The target surface that the binder covers is mostly helical, with nonpolar side chains set among charged and polar ones. It belongs to a cyclic nucleotide-binding domain-containing protein from Nitrospirota, and the binder is a 68-residue, three-helix miniprotein. All structures and outcomes here are computed, and none has been tested by experiment.

Target sequence: MGIIDEIKIFYDLGENEKETVNRLLQVRDFKPGEVIYGEGESGESALDIIVKGKVKINRVTIEGEQLQMATLRAGEKFGIMSFLDGSRHNASVVAEEETRLLILKKSDFDNLIQTNPVIGVKILRNIAVGLAKLVKDLNAQHMDLMHMMFRKSK

Starting binder: MPIIVADEKEAREALEKKLKEALENVKKAKEEGNPSAKKAESLVKFVLEGVEDPKALEKLEKFLEKIR

A model of the two together, with the target as the first chain:
Amino acid sequence: MGIIDEIKIFYDLGENEKETVNRLLQVRDFKPGEVIYGEGESGESALDIIVKGKVKINRVTIEGEQLQMATLRAGEKFGIMSFLDGSRHNASVVAEEETRLLILKKSDFDNLIQTNPVIGVKILRNIAVGLAKLVKDLNAQHMDLMHMMFRKSK
Amino acid sequence: MPIIVADEKEAREALEKKLKEALENVKKAKEEGNPSAKKAESLVKFVLEGVEDPKALEKLEKFLEKIR
Repeated sequence: MGIIDEIKIFYDLGENEKETVNRLLQVRDFKPGEVIYGEGESGESALDIIVKGKVKINRVTIEGEQLQMATLRAGEKFGIMSFLDGSRHNASVVAEEETRLLILKKSDFDNLIQTNPVIGVKILRNIAVGLAKLVKDLNAQHMDLMHMMFRKSK
Repeated sequence: MPIIVADEKEAREALEKKLKEALENVKKAKEEGNPSAKKAESLVKFVLEGVEDPKALEKLEKFLEKIR
């Protein structure tokens, strides 16, 4: 009930299932410019869901150059790799405006998979759907770029 | 090159490992008589196939849009 009903990765959970997940979610607020976490930080792995505000994600390449990877807004999420496998953060995340996160800890999710695997599978399926959309969007960007480059070279 | 492409590949691999873990837990729940375990097992196997094959994942996306 409430804010969890607006979150896509939980949209197909039943009411009792949503209540179970809601008990695991933590809320944190950040001020503009506040660092949510730094690259390489070993903190508790979690899935971070933006319910208000905007964050900027930056990563250092293998060559050591900083790249701005993305700006994410309400409804979007980050920290997926660390959430799935416990790896260290490979990017820094900074709030660009007043930002509120819902946080699902990996440890709680791992326990949820064991105690309530149906809920866990639904969440993982919805993560997989998000990955499919990302791949589709990246393929479309590559096709547009190739068409532009081909036209310019002729 | 967008850094997102590299993160996507790593996320797919991590998701595959997590789905295999979930499959083991669902199989245990099925052996214990959980009535929802049959559906969960079928779903996790279907999703796992989609993560391993990008074309299957596209089919999964289209299917899941119907039940959103």

The starting binder, which cannot be placed reliably on the target, is the first lead. Each round alters the current lead, and every contact is described from binder residue to target residue.

The first round makes R12H/A40P, in helices 1 and 2, where neither residue has assignable contacts. The pair renders the binder less potent in predicted binding. Its placement stays uncertain, and proline may disrupt helix 2.

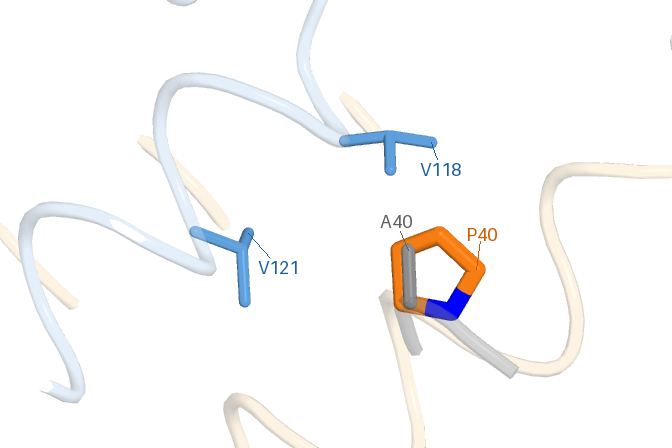
A40P near target Val118 and Val121, with the old side chain gray, the new one orange and target residues blue. Dashes in these pictures mark polar contacts in a single prediction; a bond that most other predictions lack is treated as absent in the text.

Here K18R/V26T is examined, at helix 1 positions without established partners. Predicted binding is diminished by it. No dependable arrangement emerges to explain why.

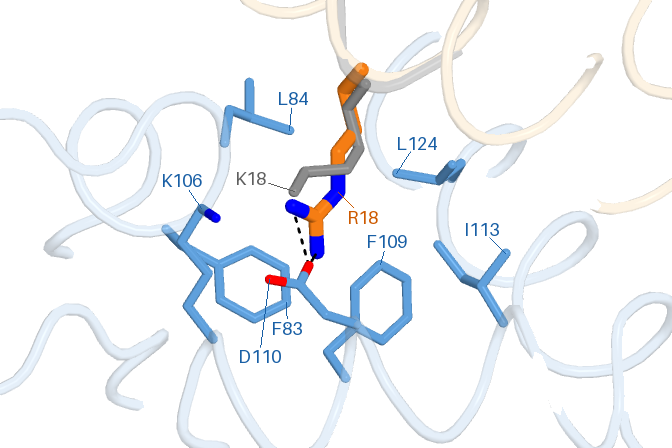
K18R near target Lys106, Asp110 and Leu124.

L15F/E61Q alters helices 1 and 3, again without known contacts. With these changes, modelled binding weakens. The complex remains undefined, so neither can be singled out.

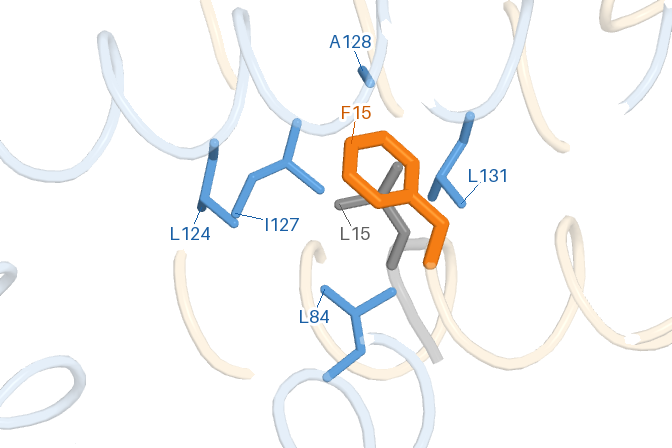
L15F near target Leu84, Leu124 and Leu131.

E10R/V44A replaces an acid in helix 1 and a valine in helix 2, both without defined partners. Predicted binding is far better than that of the current lead, and both changes are kept. The binder now docks clearly: Arg10 lies against the target's Met81, forms a salt bridge with Asp85 and hydrogen-bonds to Ser87, while Ala44 meets Val121. Reversing the charge near Asp85 and reducing bulk near Val121 could both help.

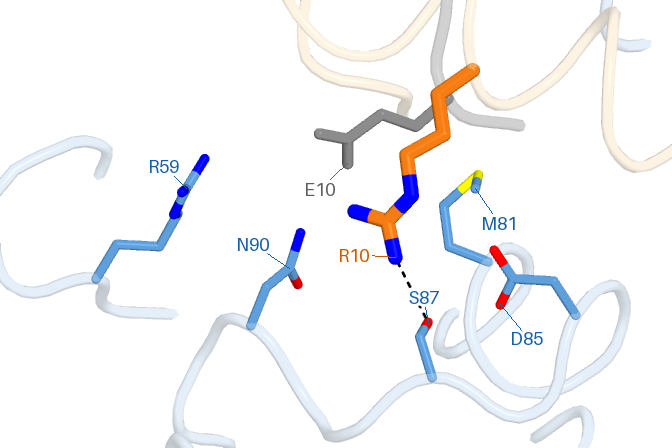
E10R with target Met81, Asp85 and Ser87.

L57F enlarges a helix 3 residue resting on the target's Ala132. It renders the binder more potent in predicted binding and is carried forward. Phe57 spans Leu131, Ala132 and Val135, so the ring probably covers this nonpolar patch more fully.

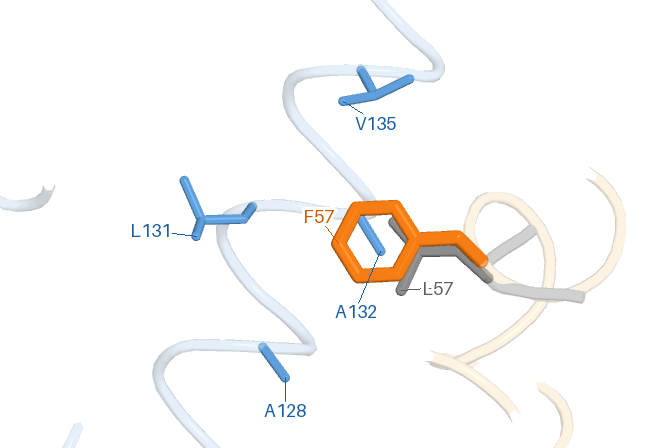
L57F with target Leu131, Ala132 and Val135.

L43D is examined next, replacing a helix 2 leucine that touches the target's Val121 and Arg125. Computed binding is essentially unaffected, and the lead stands. Asp43 forms a salt bridge with Arg125, perhaps offsetting the lost nonpolar contact.

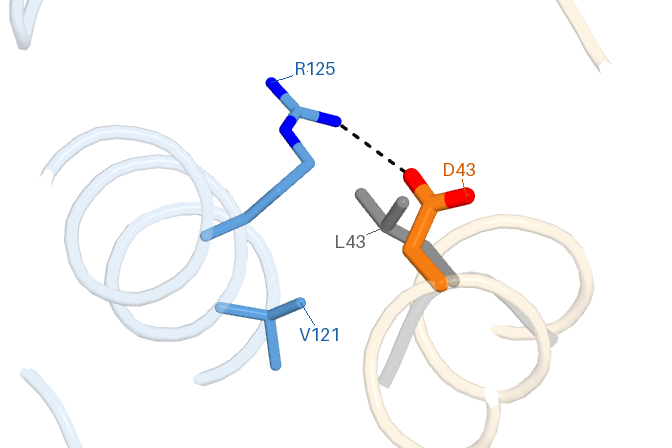
L43D with target Val121 and Arg125.

A22V/E61H changes a helix 1 alanine that grazes the target's Ile113, Pro117, Val121 and Leu124, and a helix 3 glutamate lying against Val129. With the pair, predicted binding weakens sharply. Val22 contacts Ile113 and Leu124, and His61 meets Ala132, Lys133 and Lys136. Crowding at 22 or the loss of an acid near lysines may be responsible.

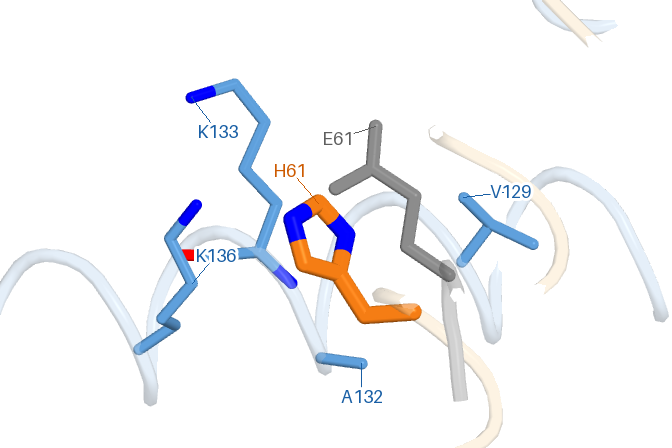
E61H with target Val129, Ala132, Lys133 and Lys136.

V47I lengthens a helix 2 residue lying along the target's Arg125. Modelled binding is on par with that of the current lead, which is retained. Ile47 also reaches Ala128, but contacts rearrange along helix 1, with no apparent net benefit.

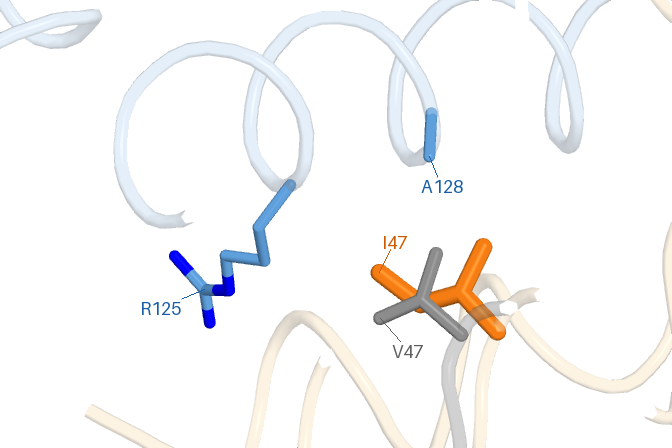
V47I with target Arg125 and Ala128.

In I4K/L19A/S36E/I67T, loop residue Ile4 brushes the target's Arg59, Leu19 in helix 1 rests on Leu124, Ser36 in helix 2 meets Val118, and Ile67 in helix 3 skims Arg125. The set renders the binder far less potent in predicted binding. The binder shifts, with Lys4 on Leu138, Glu36 still on Val118 and Thr67 just reaching the target's Tyr11. Ala19 scarcely meets Leu124, a plausible but unisolated cause.

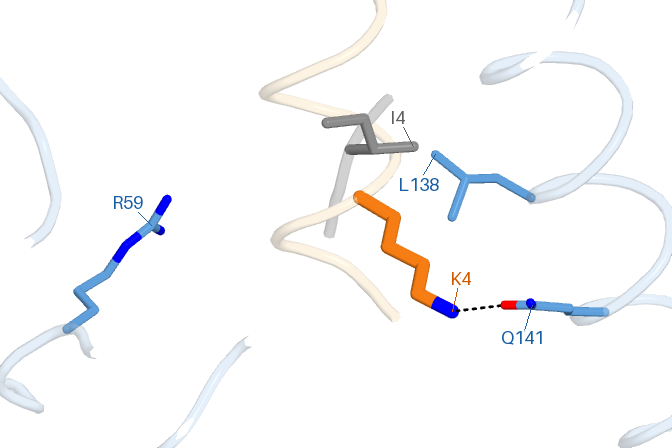
I4K with target Arg59, Leu138 and Gln141.

Here M1S/A11L/L43D/F46V is examined. Met1 and Phe46 have no lasting target contact, Ala11 in helix 1 only grazes Met81, Leu84 and Leu131, and Leu43 touches Val121 and Arg125. Predicted binding is enhanced, and all four changes are kept. Leu11 settles against Met81 and Leu131, Asp43 pairs with Arg125, and Glu61 gains a salt bridge to Lys133. Better nonpolar filling by Leu11 is a likely contributor, since L43D alone was neutral, but Ser1 and Val46 could act indirectly.

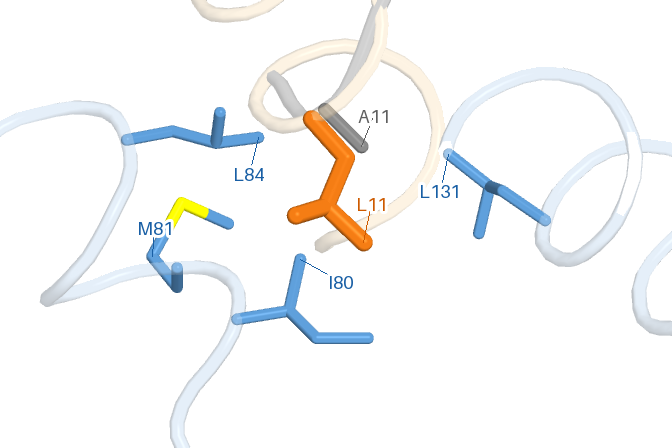
A11L with target Met81, Leu84 and Leu131.

N25Q extends a helix 1 residue that touches the target's Pro117 and hydrogen-bonds to the Ile113 backbone. With it, computed binding holds steady, and the lead stays. Gln25 still touches Ile113 and Pro117 but bonds to Gln114, apparently an even exchange.

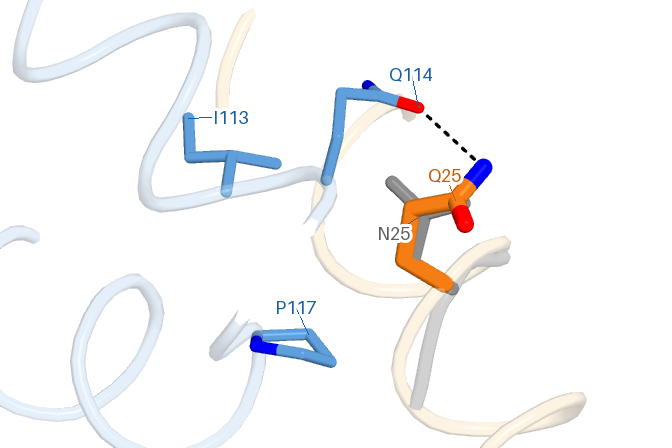
N25Q with target Ile113, Gln114 and Pro117.

K18L/N25Q repeats that change and replaces the binder's Lys18, which pairs with the target's Asp110, touches Leu124 and sits near the like-charged Lys106. Predicted binding is on par with that of the current lead, so neither is adopted. Gln25 again bonds to Gln114, while Leu18 contacts Leu84, Ile113 and Leu124. Nonpolar contact and relief of repulsion may compensate for the lost salt bridge.

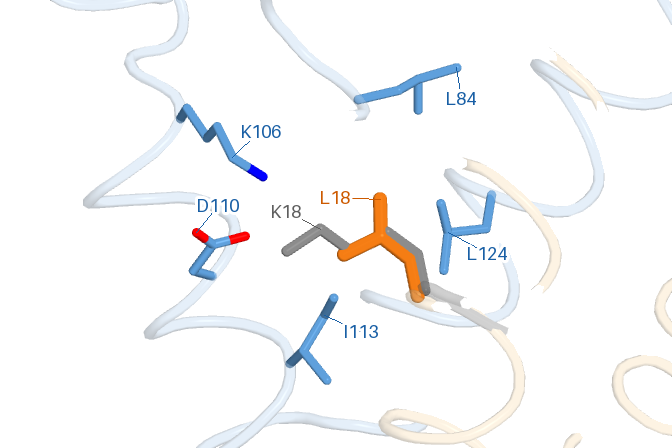
K18L with target Leu84, Lys106, Asp110, Ile113 and Leu124.

F57I/E61Q removes the ring covering the target's Leu131 and Ala132, and the acid that touches Val129 and pairs with Lys133. It renders the binder less potent in predicted binding. Ile57 meets Ala132 and Val135 but misses Leu131, and Gln61 touches only Ala132. Either the reduced coverage or the missing salt bridge could account for this.

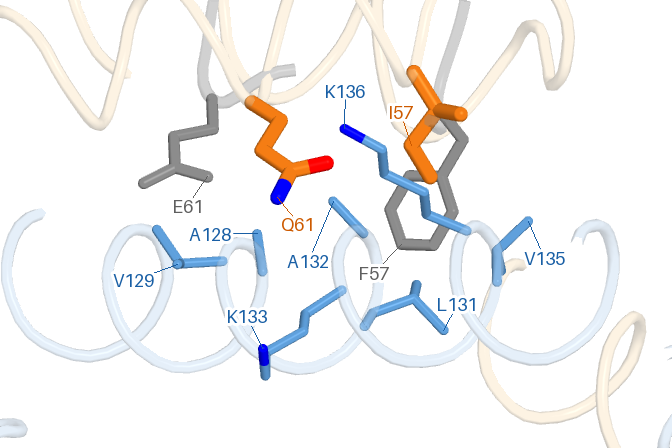
F57I/E61Q with target Val129, Leu131, Ala132, Lys133 and Val135.

P54L/L60F is examined next. Loop residue Pro54 has no persistent partner, while Leu60 in helix 3 rests on the target's Ala128 and Val129. Modelled binding is diminished. Leu54 reaches Leu131 and Phe60 meets Ala132, while Phe57 loses both, suggesting that the newcomers displace it.

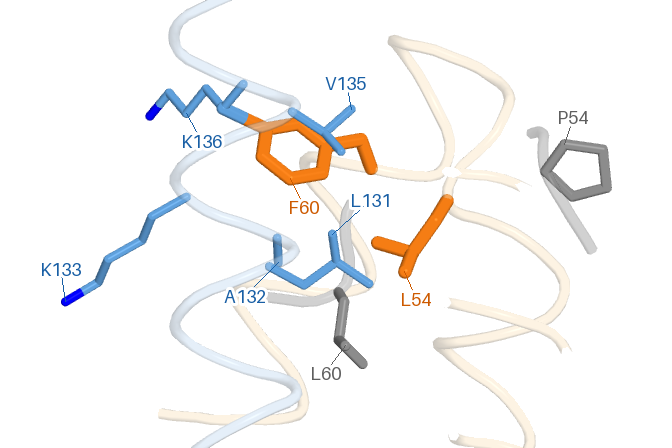
P54L/L60F with target Leu131 and Ala132, the old binder overlaid on the new pose.

D7E/V47I lengthens the helix 1 acid paired with the target's Arg59 and the valine lying along Arg125. With these changes, predicted binding weakens. Both contacts survive, although Leu60 loses Val129. V47I was neutral in an earlier lead, which casts some suspicion on D7E, but the contacts offer no clear explanation.

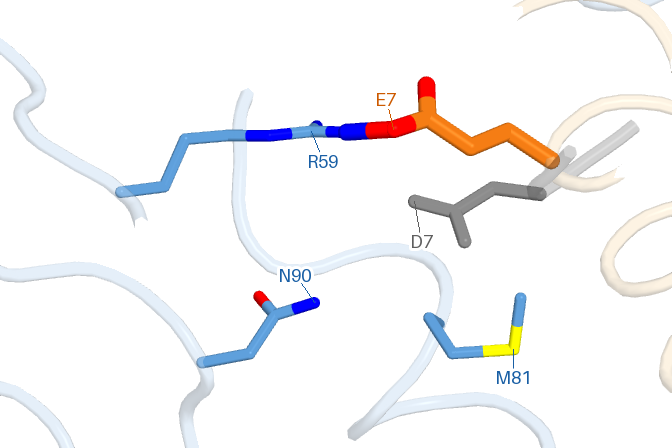
D7E with target Arg59, Met81 and Asn90.

E8L/K18E/V47T/F57W alters Glu8 in helix 1, which touches the target's Val135, together with Lys18 at Asp110, Val47 at Arg125 and Phe57 at Leu131 and Ala132. Computed binding is worse than that of the current lead. Leu8 only skims Val135, Thr47 keeps Arg125, and Glu18 pairs with Lys106 but lies near the like-charged Asp110. Trp57 meets Leu131 and Val135, the binder shifts, and Leu60 loses Ala128 and Val129, perhaps because of the larger ring.

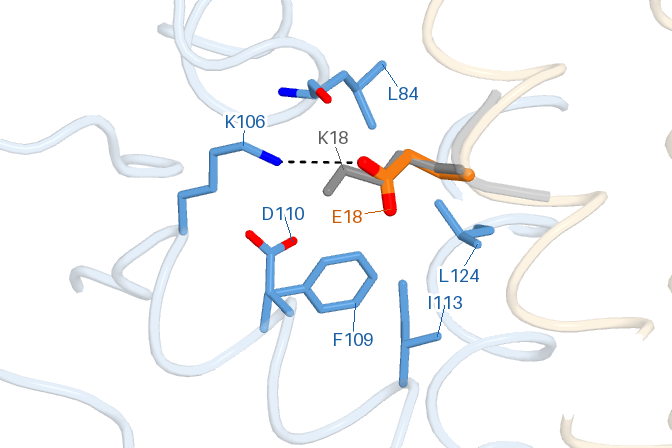
K18E with target Lys106, Asp110 and Leu124.

E8A/K18H/A40D/F57Q revisits Glu8, Lys18 and Phe57, with those same contacts, and alters Ala40, which rests on the target's Val118 and Val121. The set renders the binder far less potent in predicted binding, and it can no longer be placed reliably. Polar groups at 40 and 57 would face nonpolar surface, a possible reason, although no change is isolated.

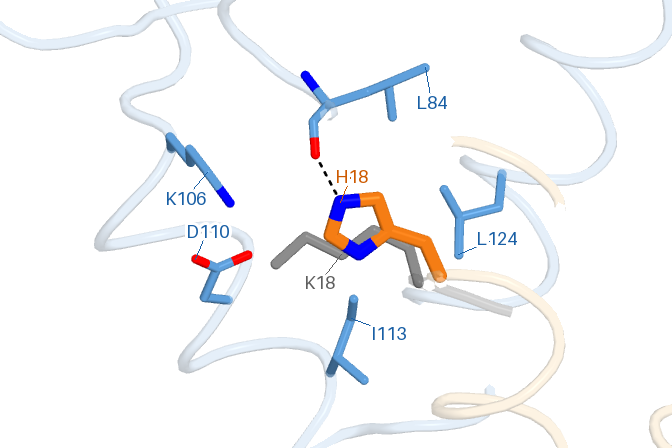
K18H near target Lys106, Asp110 and Leu124.

The best design overall carries M1S/E10R/A11L/L43D/V44A/F46V/L57F. It has a confidently modelled interface and is predicted to bind far better than the starting binder.

Final binder: SPIIVADEKRLREALEKKLKEALENVKKAKEEGNPSAKKAESDAKVVLEGVEDPKAFEKLEKFLEKIR

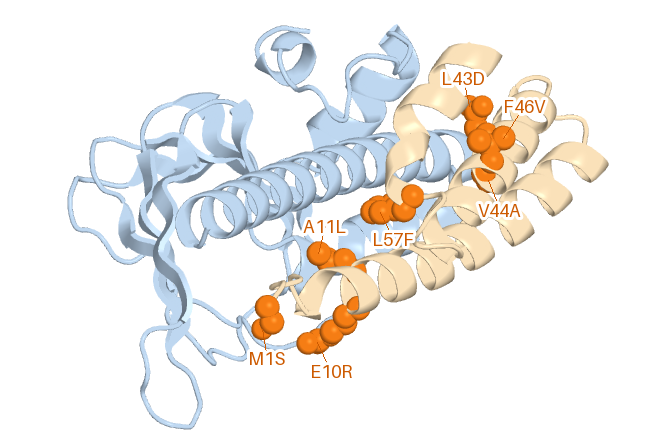
The final complex, with the target pale blue, the binder pale orange and side chains that differ from the start as orange spheres.

Against this target, the predictions favor closely fitted nonpolar contacts bordered by complementary charges. The clearest single preference is phenylalanine over leucine at binder position 57, covering the target's Leu131 and Ala132. With less certain individual credit, they favor Arg10 at the target's Asp85 and Ser87, leucines at 11, 19 and 60 against Met81, Leu124 and Ala128 respectively, and alanines at 40 and 44 against Val121. The binder's Asp7 and Glu61 answer the target's Arg59 and Lys133.

Other binder positions appear tolerant: lysine or leucine at 18, asparagine or glutamine at 25, leucine or aspartate at 43, and valine or isoleucine at 47. The predictions disfavor combinations that put proline or aspartate at 40, add bulk at 22 or 60, shrink Leu19, remove the acid at 61 or replace Phe57.